Interviewer: The target is a putative intracellular protease/amidase from the Terrabacteria group.

Target sequence: MSRLWGYESLRFVSDVDTVGKSLEYLDVNIDFQDVDLNSYGAVIVAAGYTSVRLRYFEPPQGCPIIPEQARTAPAVRFFAQAIANPQIVKGALCHGLWLLTPMPELLRGRKIICHEVTLADITNAGAVYVPSPSGVVVDGDLVTGRSAHDVDAFIDAIAQLIIQQDAEPVQKEELIGATP

Starting minibinder: GRDIDIDVYEDANGNIAIIAKFADEPAEPLPDFDRDDDDHVYINPAEPDDDGKGILVISAVSPLPRLIRRLRLRR

Modelled complex:
Amino acid sequence: MSRLWGYESLRFVSDVDTVGKSLEYLDVNIDFQDVDLNSYGAVIVAAGYTSVRLRYFEPPQGCPIIPEQARTAPAVRFFAQAIANPQIVKGALCHGLWLLTPMPELLRGRKIICHEVTLADITNAGAVYVPSPSGVVVDGDLVTGRSAHDVDAFIDAIAQLIIQQDAEPVQKEELIGATP
Amino acid sequence: GRDIDIDVYEDANGNIAIIAKFADEPAEPLPDFDRDDDDHVYINPAEPDDDGKGILVISAVSPLPRLIRRLRLRR
């Protein structure tokens, strides 16, 4: 099932094929199983099109593929655990929210912005797209950014939430859409 | 707690990598990926310590030409 969940290599299995190559995996430097999320104040995804490859799950041998298996991808499980913890600031830039589309219940009703390429997928999963002049939306513990052009506002919003949670977790939510 | 630098890099194609590190540590060279190499996912922790929680970043990593922003998170 998961090569990034206690298995034999730091290689994420992938079906992505670059032109003229048969690539079955991505190299990663950390196994998600070795990460204690309770020791982290923030988790940020800035992965662009790699977000699609991170959703790969290895099909079971000799069995039909079923839709619920999409939820078992190691990166999906990892980020879902972070999303479920309001004490962790989550950031998703550009295509980063694609990683959560296998678990639409984590997106349903969340206020977000995202890259135009992902827009239909994210809103079909039930998220609420918020146009923002700064290209950044803050929804409690979740900070989203539209594109690479908005990275400064994106990082500033994340840093501010981290500081607020370190000092006092009940602080007012900062309105990022009006700032840059 | 230890201060953390959040460094933002942009390559010529507009790809963004975000690197978190402790501000009191020397800068480490980023992985130097040839353009002919496969894409890599770089999971970058500023590791937790006795004084505070870490920051973990998942980036798509390709050859990274330029630091474009540094933000210091005081903890």
């Amino acid at each position: 099932m998961s090569r990034l969940w206690g298995y034999e290599s730091l290689r994420f299995v992938s079906d992505v094929d670059t032109v003229g190559k048969s690539l079955e995996y991505l190299d990663v430097n950390i196994d998600f199983q070795d990460v204690d999320l309770n020791s982290y104040g923030a988790v940020i995804v800035a992965a662009g099109y790699t977000s699609v490859r991170l959703r790969y799950f290895e099909p079971p041998q000799g069995c039909p593929i079923i839709p619920e298996q999409a939820r078992t991808a190691p990166a999906v499980r990892f980020f879902a655990q972070a999303i479920a913890n309001p004490q962790i600031v989550k950031g998703a830039l550009c295509h980063g929210l694609w990683l959560l589309t296998p678990m639409p219940e984590l997106l349903r009703g969340r206020k977000i912005i995202c890259h135009e390429v992902t827009l239909a997928d994210i809103t079909n999963a039930g998220a609420v797209y918020v146009p923002s002049p700064s290209g950044v939306v803050v929804d409690g513990d979740l900070v989203t950014g539209r594109s690479a052009h908005d990275v400064d506002a994106f990082i500033d919003a994340i840093a501010q939430l981290i500081i607020q949670q370190d000092a006092e977790p009940v602080q007012k939510e900062e309105l990022i859409g009006a700032t840059p | 707690g230890r201060d953390i630098d959040i460094d933002v890099y942009e390559d010529a194609n507009g790809n963004i990598a975000i690197i978190a590190k402790f501000a009191d540590e020397p800068a480490e060279p980023l992985p130097d990926f040839d353009r002919d190499d496969d894409d890599h996912v770089y999971i970058n922790p500023a590791e937790p310590d006795d004084d505070g929680k870490g920051i973990l970043v998942i980036s798509a990593v390709s050859p990274l030409p330029r630091l474009i922003r540094r933000l210091r998170l005081r903890r």

Designer: All structures and outcomes here are computed predictions, with no experimental confirmation.

Interviewer: Binder I43 touches target I30 and F32 and has a backbone hydrogen bond to N29. What does I43V do?

Designer: Predicted affinity is about the same, so the starting design remains the current lead. Valine keeps those contacts, suggesting that isoleucine's extra carbon is dispensable.

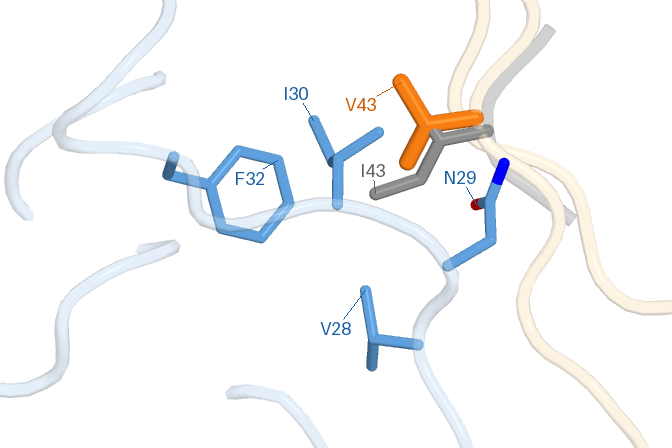
I43V beside target V28, N29, I30 and F32, with the old side chain gray, the new one orange and target residues blue. Throughout, dashed lines are the polar contacts of just the one model drawn; a bond that most other predictions lack is treated as absent in the text.

Interviewer: In the binder's fourth strand, L56 rests against target V35, Y40 and F78 and pairs its backbone with A42 and I44. What about L56H?

Designer: It is predicted to weaken binding and is dropped. No reliable pose emerges, but polar histidine probably suits this hydrophobic patch poorly.

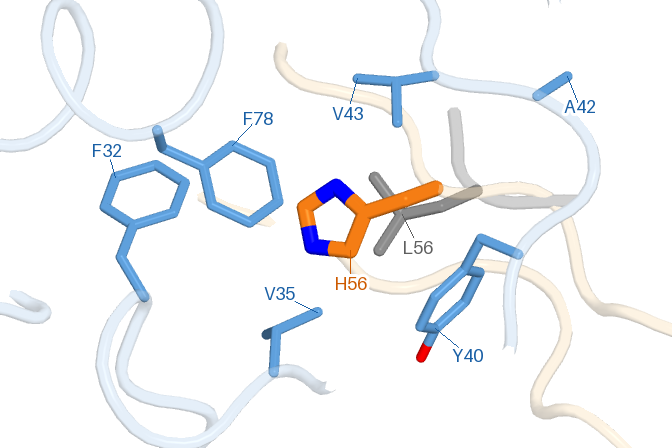
L56H among target F32, V35, Y40, A42, V43 and F78.

Interviewer: D7N alters a first-strand binder residue with no consistent target contact. Does the charge matter?

Designer: Apparently little, as predicted affinity holds steady. Asparagine finds no lasting partner either, while binder V41 loses a backbone hydrogen bond with target D27. The current lead stays.

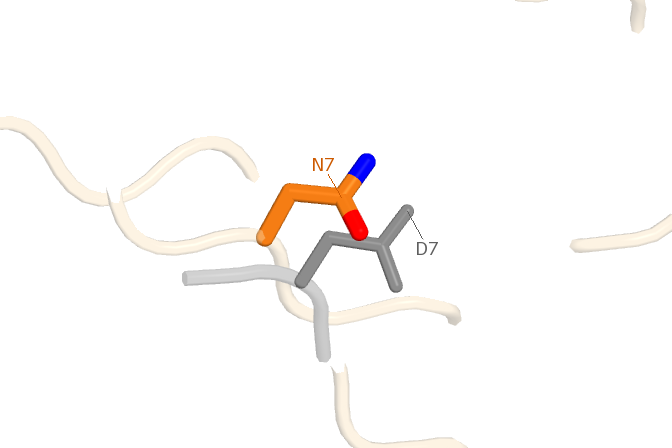
D7N, with no target residue near enough to draw.

Interviewer: Binder P48 lies against target S39 and Y40, while binder S59 grazes target A46. How does P48S+S59W fare?

Designer: Predicted affinity is lower, so neither is kept. The variant cannot be placed with confidence. Serine may loosen the loop or tryptophan may crowd the interface, but their effects cannot be separated.

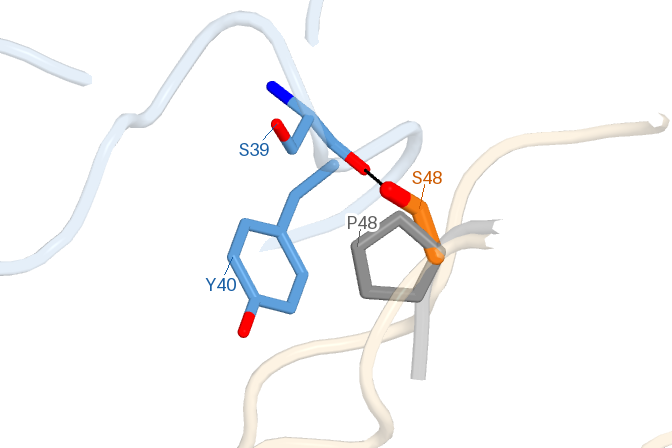
P48S beside target S39 and Y40.

Interviewer: And I43A+K53R? Binder I43 meets target N29, I30 and F32, and binder K53 lies along target S39, Y40 and G41.

Designer: Predicted binding is essentially unchanged, and the pair is left behind. Alanine loses target F32, and binder L56 loses target V35. Arginine adds hydrogen bonds to target Q165 and the Q87 backbone, and binder D38 gains target Y25. Gains and losses may cancel.

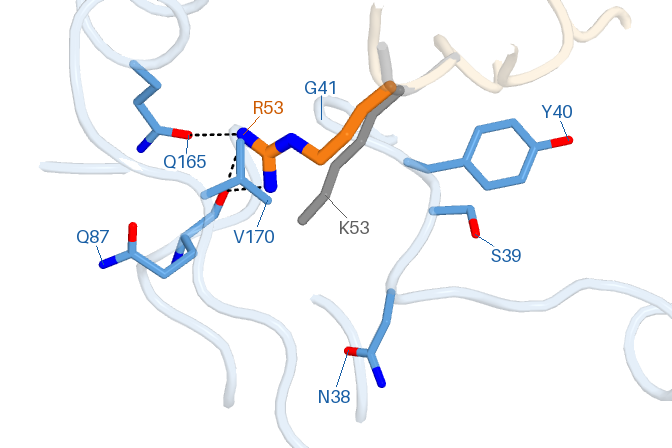
K53R near target S39, Y40, G41, Q87 and Q165.

Interviewer: Binder I58 contacts target F32 and V45 and pairs with the I44 and A46 backbone. Binder R75 forms a salt bridge with target D166. What happens with I58F+R75N?

Designer: The pair is predicted to weaken binding and is discarded. Without a dependable pose, either an oversized ring or the missing positive charge could be responsible.

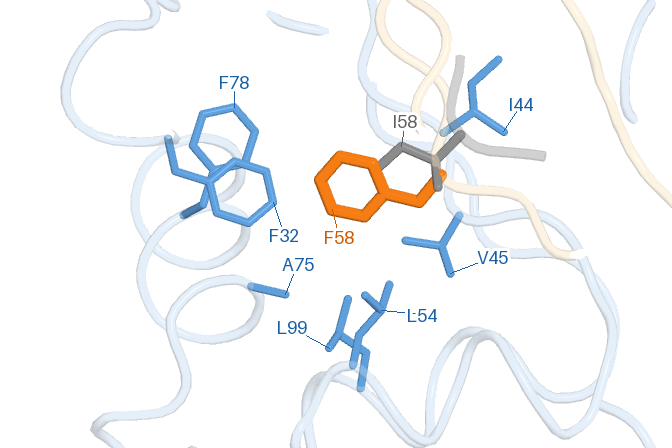
I58F among target F32, I44, V45, L54 and F78.

Interviewer: L56I+A60H changes the binder leucine touching target V35, Y40 and F78, and the alanine touching target T50. What follows?

Designer: Predicted affinity is similar, so the current lead stands. Isoleucine keeps the backbone pairing and trades target V35 for V43, while histidine adds a hydrogen bond to target T50. Together with L56H, this suggests that binder position 56 favors a nonpolar side chain, with some freedom of shape.

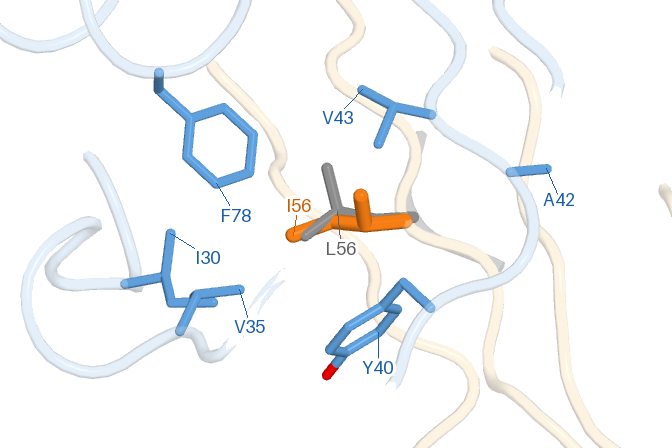
L56I among target V35, Y40, A42, V43 and F78.

Interviewer: Binder E47, in a loop, hydrogen-bonds to target Y40. What does E47P do?

Designer: It is predicted to strengthen binding and becomes the current lead. Proline only brushes target Y40, so the contacts do not explain the gain. Its ring may hold the loop in a suitable shape.

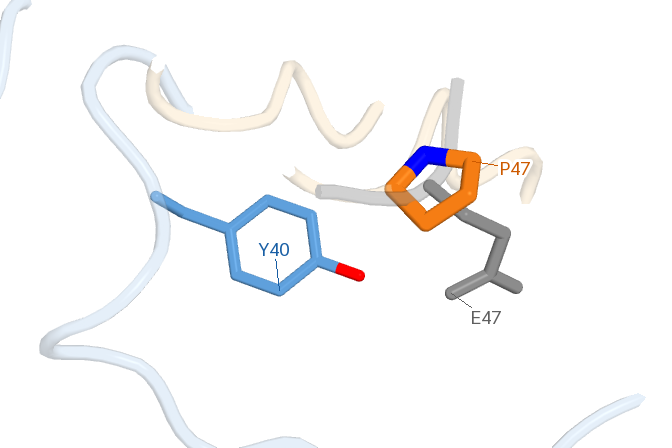
E47P beside target Y40.

Interviewer: Binder P45, in the third strand, sits against target I30 and Y40. What about P45Q?

Designer: Predicted affinity is much higher, and P45Q joins E47P in the current lead. Glutamine still touches target I30 and now hydrogen-bonds to Y40, which plausibly contributes. Contacts also shift farther away: target I155 meets binder V8 and R69 instead of I6 and I18, and binder I16 leaves target L93.

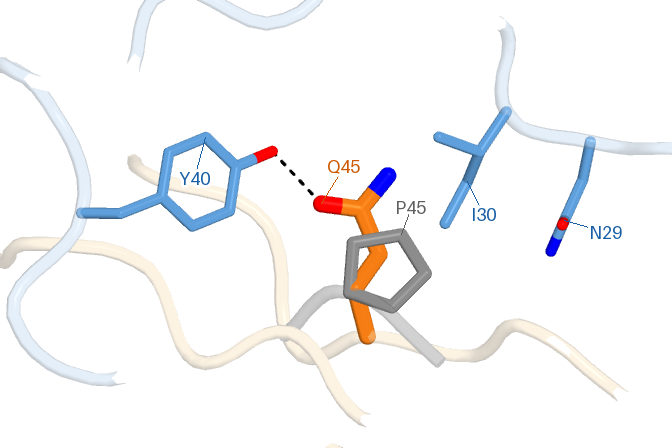
P45Q beside target N29, I30 and Y40.

Interviewer: In a binder loop, R35 has no stable target contact and D37 skims target K21. How does R35M+D37N compare?

Designer: Predicted binding hardly moves, and neither is retained. Neither new residue engages the target steadily, which may be why. Binder A60 gains contact with target A47, while binder D39 loses a hydrogen bond to target T50.

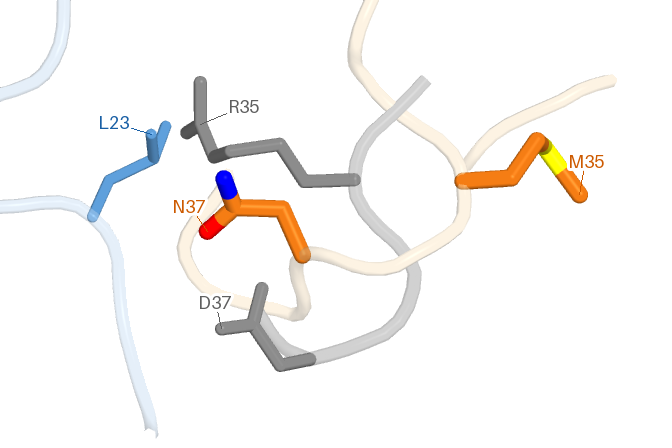
R35M+D37N near target L23, with the old binder laid onto the new pose.

Interviewer: Binder I18 touches target A46, V151 and F154, and binder I55 touches target A42 and I162. What comes of I18Y+I55G?

Designer: It is predicted to weaken binding greatly and is dropped. The bound arrangement is uncertain. Tyrosine may be too bulky, while glycine removes a hydrophobic side chain and may destabilize the strand. Either could be responsible.

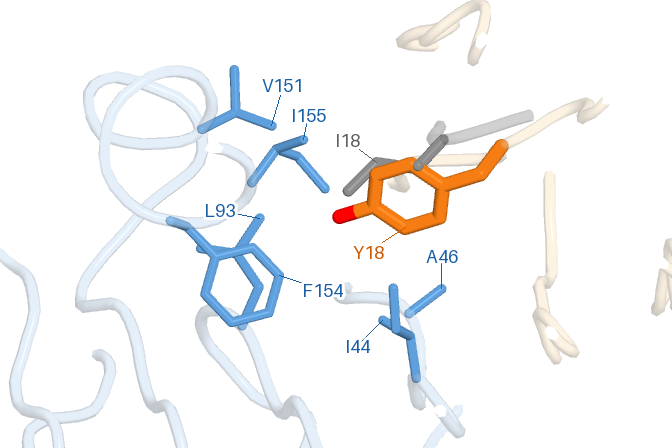
I18Y among target I44, A46, L93, V151, F154 and I155.

Interviewer: I55K+V57I changes that same binder contact with target A42 and I162, plus the valine resting on target I44. What is the result?

Designer: Predicted affinity is far lower, so the current lead stays. There is no trustworthy pose. Burying lysine's charge is a plausible cause, and both variants that replace binder I55 remove its hydrophobic character, though neither isolates it.

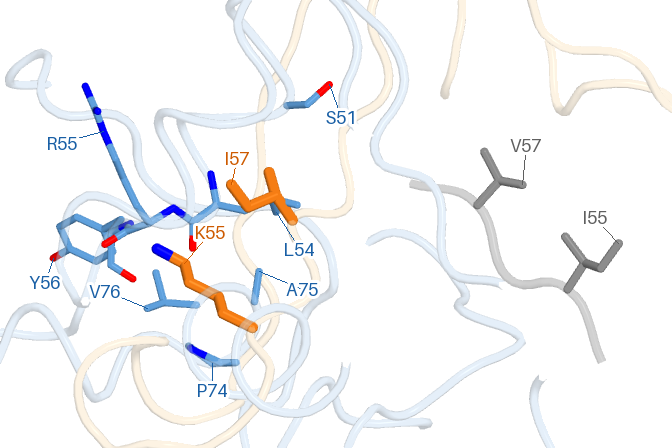
I55K+V57I laid onto the earlier design's pose, with target S51, L54, R55, Y56, P74, A75 and V76.

Interviewer: Binder L73, in the fifth strand, leans on A159 and I162 of a target helix. And L73I?

Designer: There is no appreciable change in predicted affinity, and it is not adopted. Isoleucine keeps both contacts, so either hydrophobic shape seems to serve. Binder I6 also picks up target I155, and binder R75 settles against target D166.

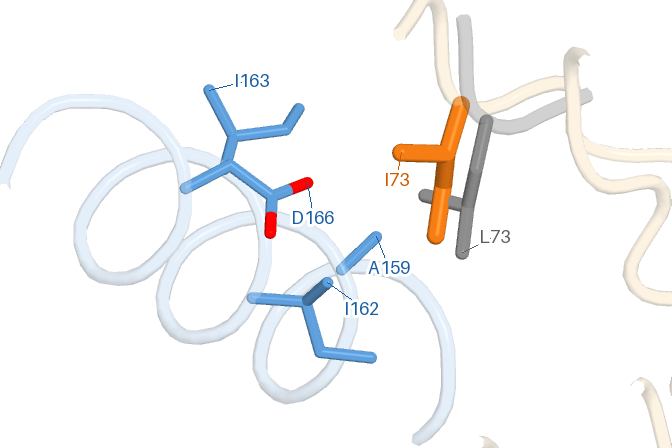
L73I beside target A159, I162, I163 and D166.

Interviewer: Binder G54 makes backbone hydrogen bonds with target S39, G41 and A42. What does G54L do?

Designer: It is predicted to weaken binding sharply and is rejected. No convincing pose results. A side chain here probably obstructs the close approach of the two backbones.

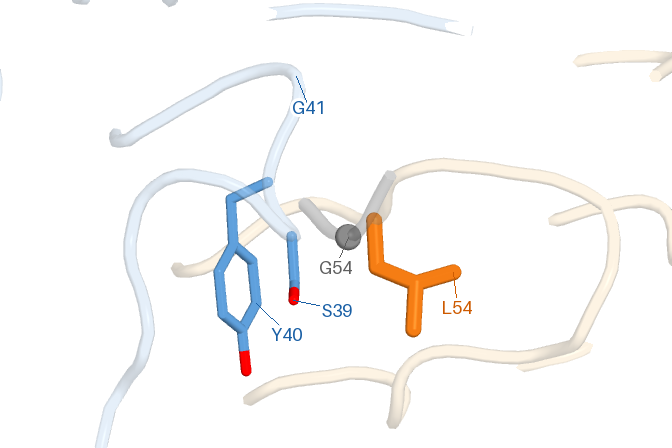
G54L beside target S39, Y40 and G41.

Interviewer: What about G54Q, at the same backbone-pairing glycine?

Designer: Predicted affinity is again much lower, so glycine stays. Glutamine touches target Y40 and keeps the G41 bond, but the bonds to target S39 and A42 disappear, and contacts around target F154 and I155 rearrange. Since polar and nonpolar replacements both suffer, glycine's small size or backbone freedom probably matters.

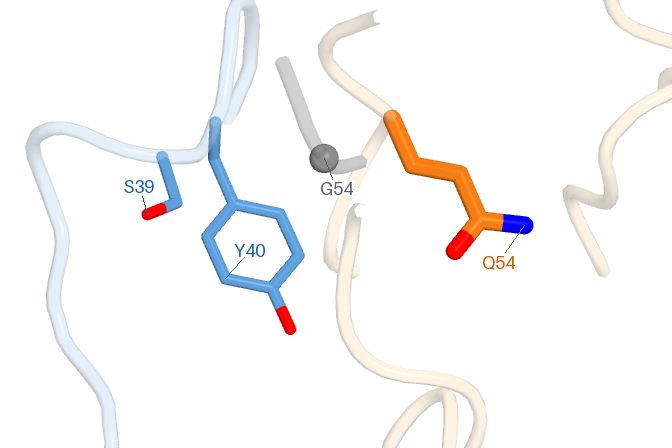
G54Q beside target S39 and Y40.

Interviewer: I18E changes only the binder's second-strand isoleucine facing target A46, V151 and F154. How does it fare?

Designer: Predicted affinity falls steeply, and the variant is set aside. Its placement is unresolved, but a charge in that hydrophobic patch is probably costly. A preference for a moderately sized nonpolar residue would also fit the variant containing I18Y.

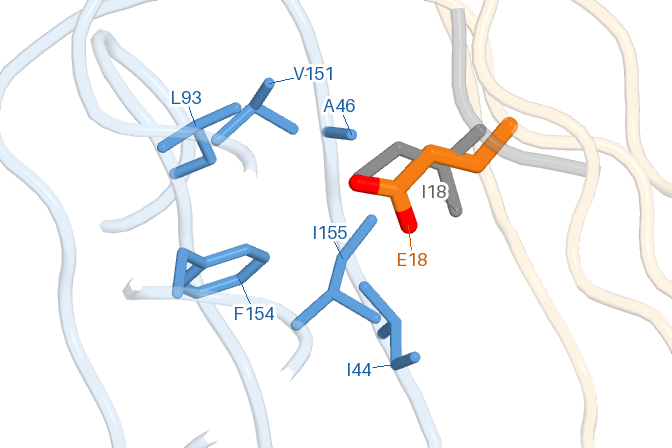
I18E among target I44, A46, L93, V151, F154 and I155.

Interviewer: Binder V8 contacts target V151 and I155, and binder D39 touches and hydrogen-bonds to target T50. What happens with V8E+D39E?

Designer: The pair is predicted to strengthen binding and enters the current lead. Binder E8 keeps valine's contacts but sits near the like charge of target D152. Binder E39 still touches target T50, without the hydrogen bond. Target I155 gains binder I6 and I18 and loses binder R69 and L71. These contacts do not clearly explain the gain, and neither substitution can be credited alone.

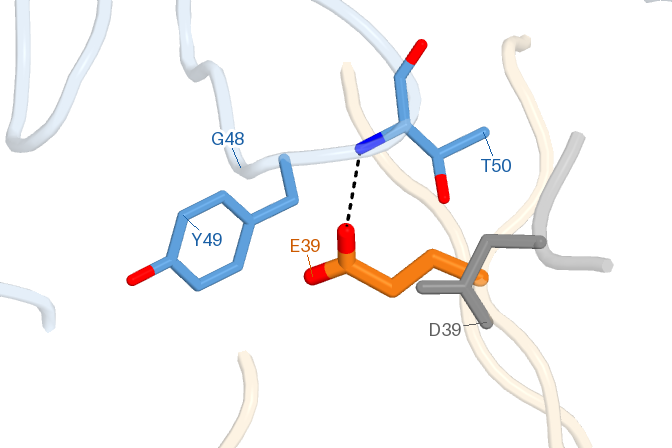
D39E beside target G48, Y49 and T50.

Interviewer: Which design is best overall?

Designer: The one carrying V8E+D39E+P45Q+E47P, with a confidently modelled interface and much higher predicted affinity than the start.

Final sequence: GRDIDIDEYEDANGNIAIIAKFADEPAEPLPDFDRDDDEHVYINQAPPDDDGKGILVISAVSPLPRLIRRLRLRR

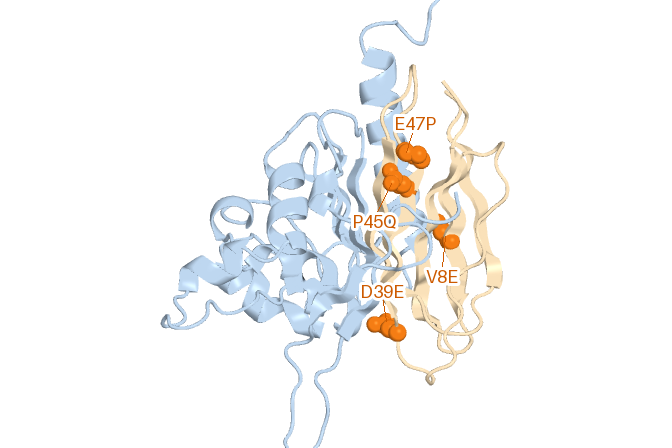
The final complex, with the target pale blue, the binder pale orange and side chains that differ from the start as orange spheres.

Interviewer: What does this target want from a binder?

Designer: The predictions favor a strand, binder positions 54 to 60, paired with the target backbone between S39 and A46. They favor glycine at binder position 54 and aliphatic side chains at 55 to 58, with position 56 facing target Y40 and F78.

Beside that strand, they favor hydrophobic residues against the target helix: binder I18 on target V151, F154 and I155, and leucine or isoleucine at binder position 73 on target A159 and I162. Binder R69 forms salt bridges with target D152 and D156, although no variant tests it.

Near target Y40, the clearest predicted gains come from a hydrogen-bonding glutamine at binder position 45 and proline at 47. Glutamates at binder positions 8 and 39 are supported only as a pair. The predictions disfavor a sizable side chain at binder position 54, glutamate at 18 and histidine at 56. Less certainly, because those substitutions come in pairs, they disfavor glycine or lysine at 55 and aromatic bulk at 18, 58 or 59.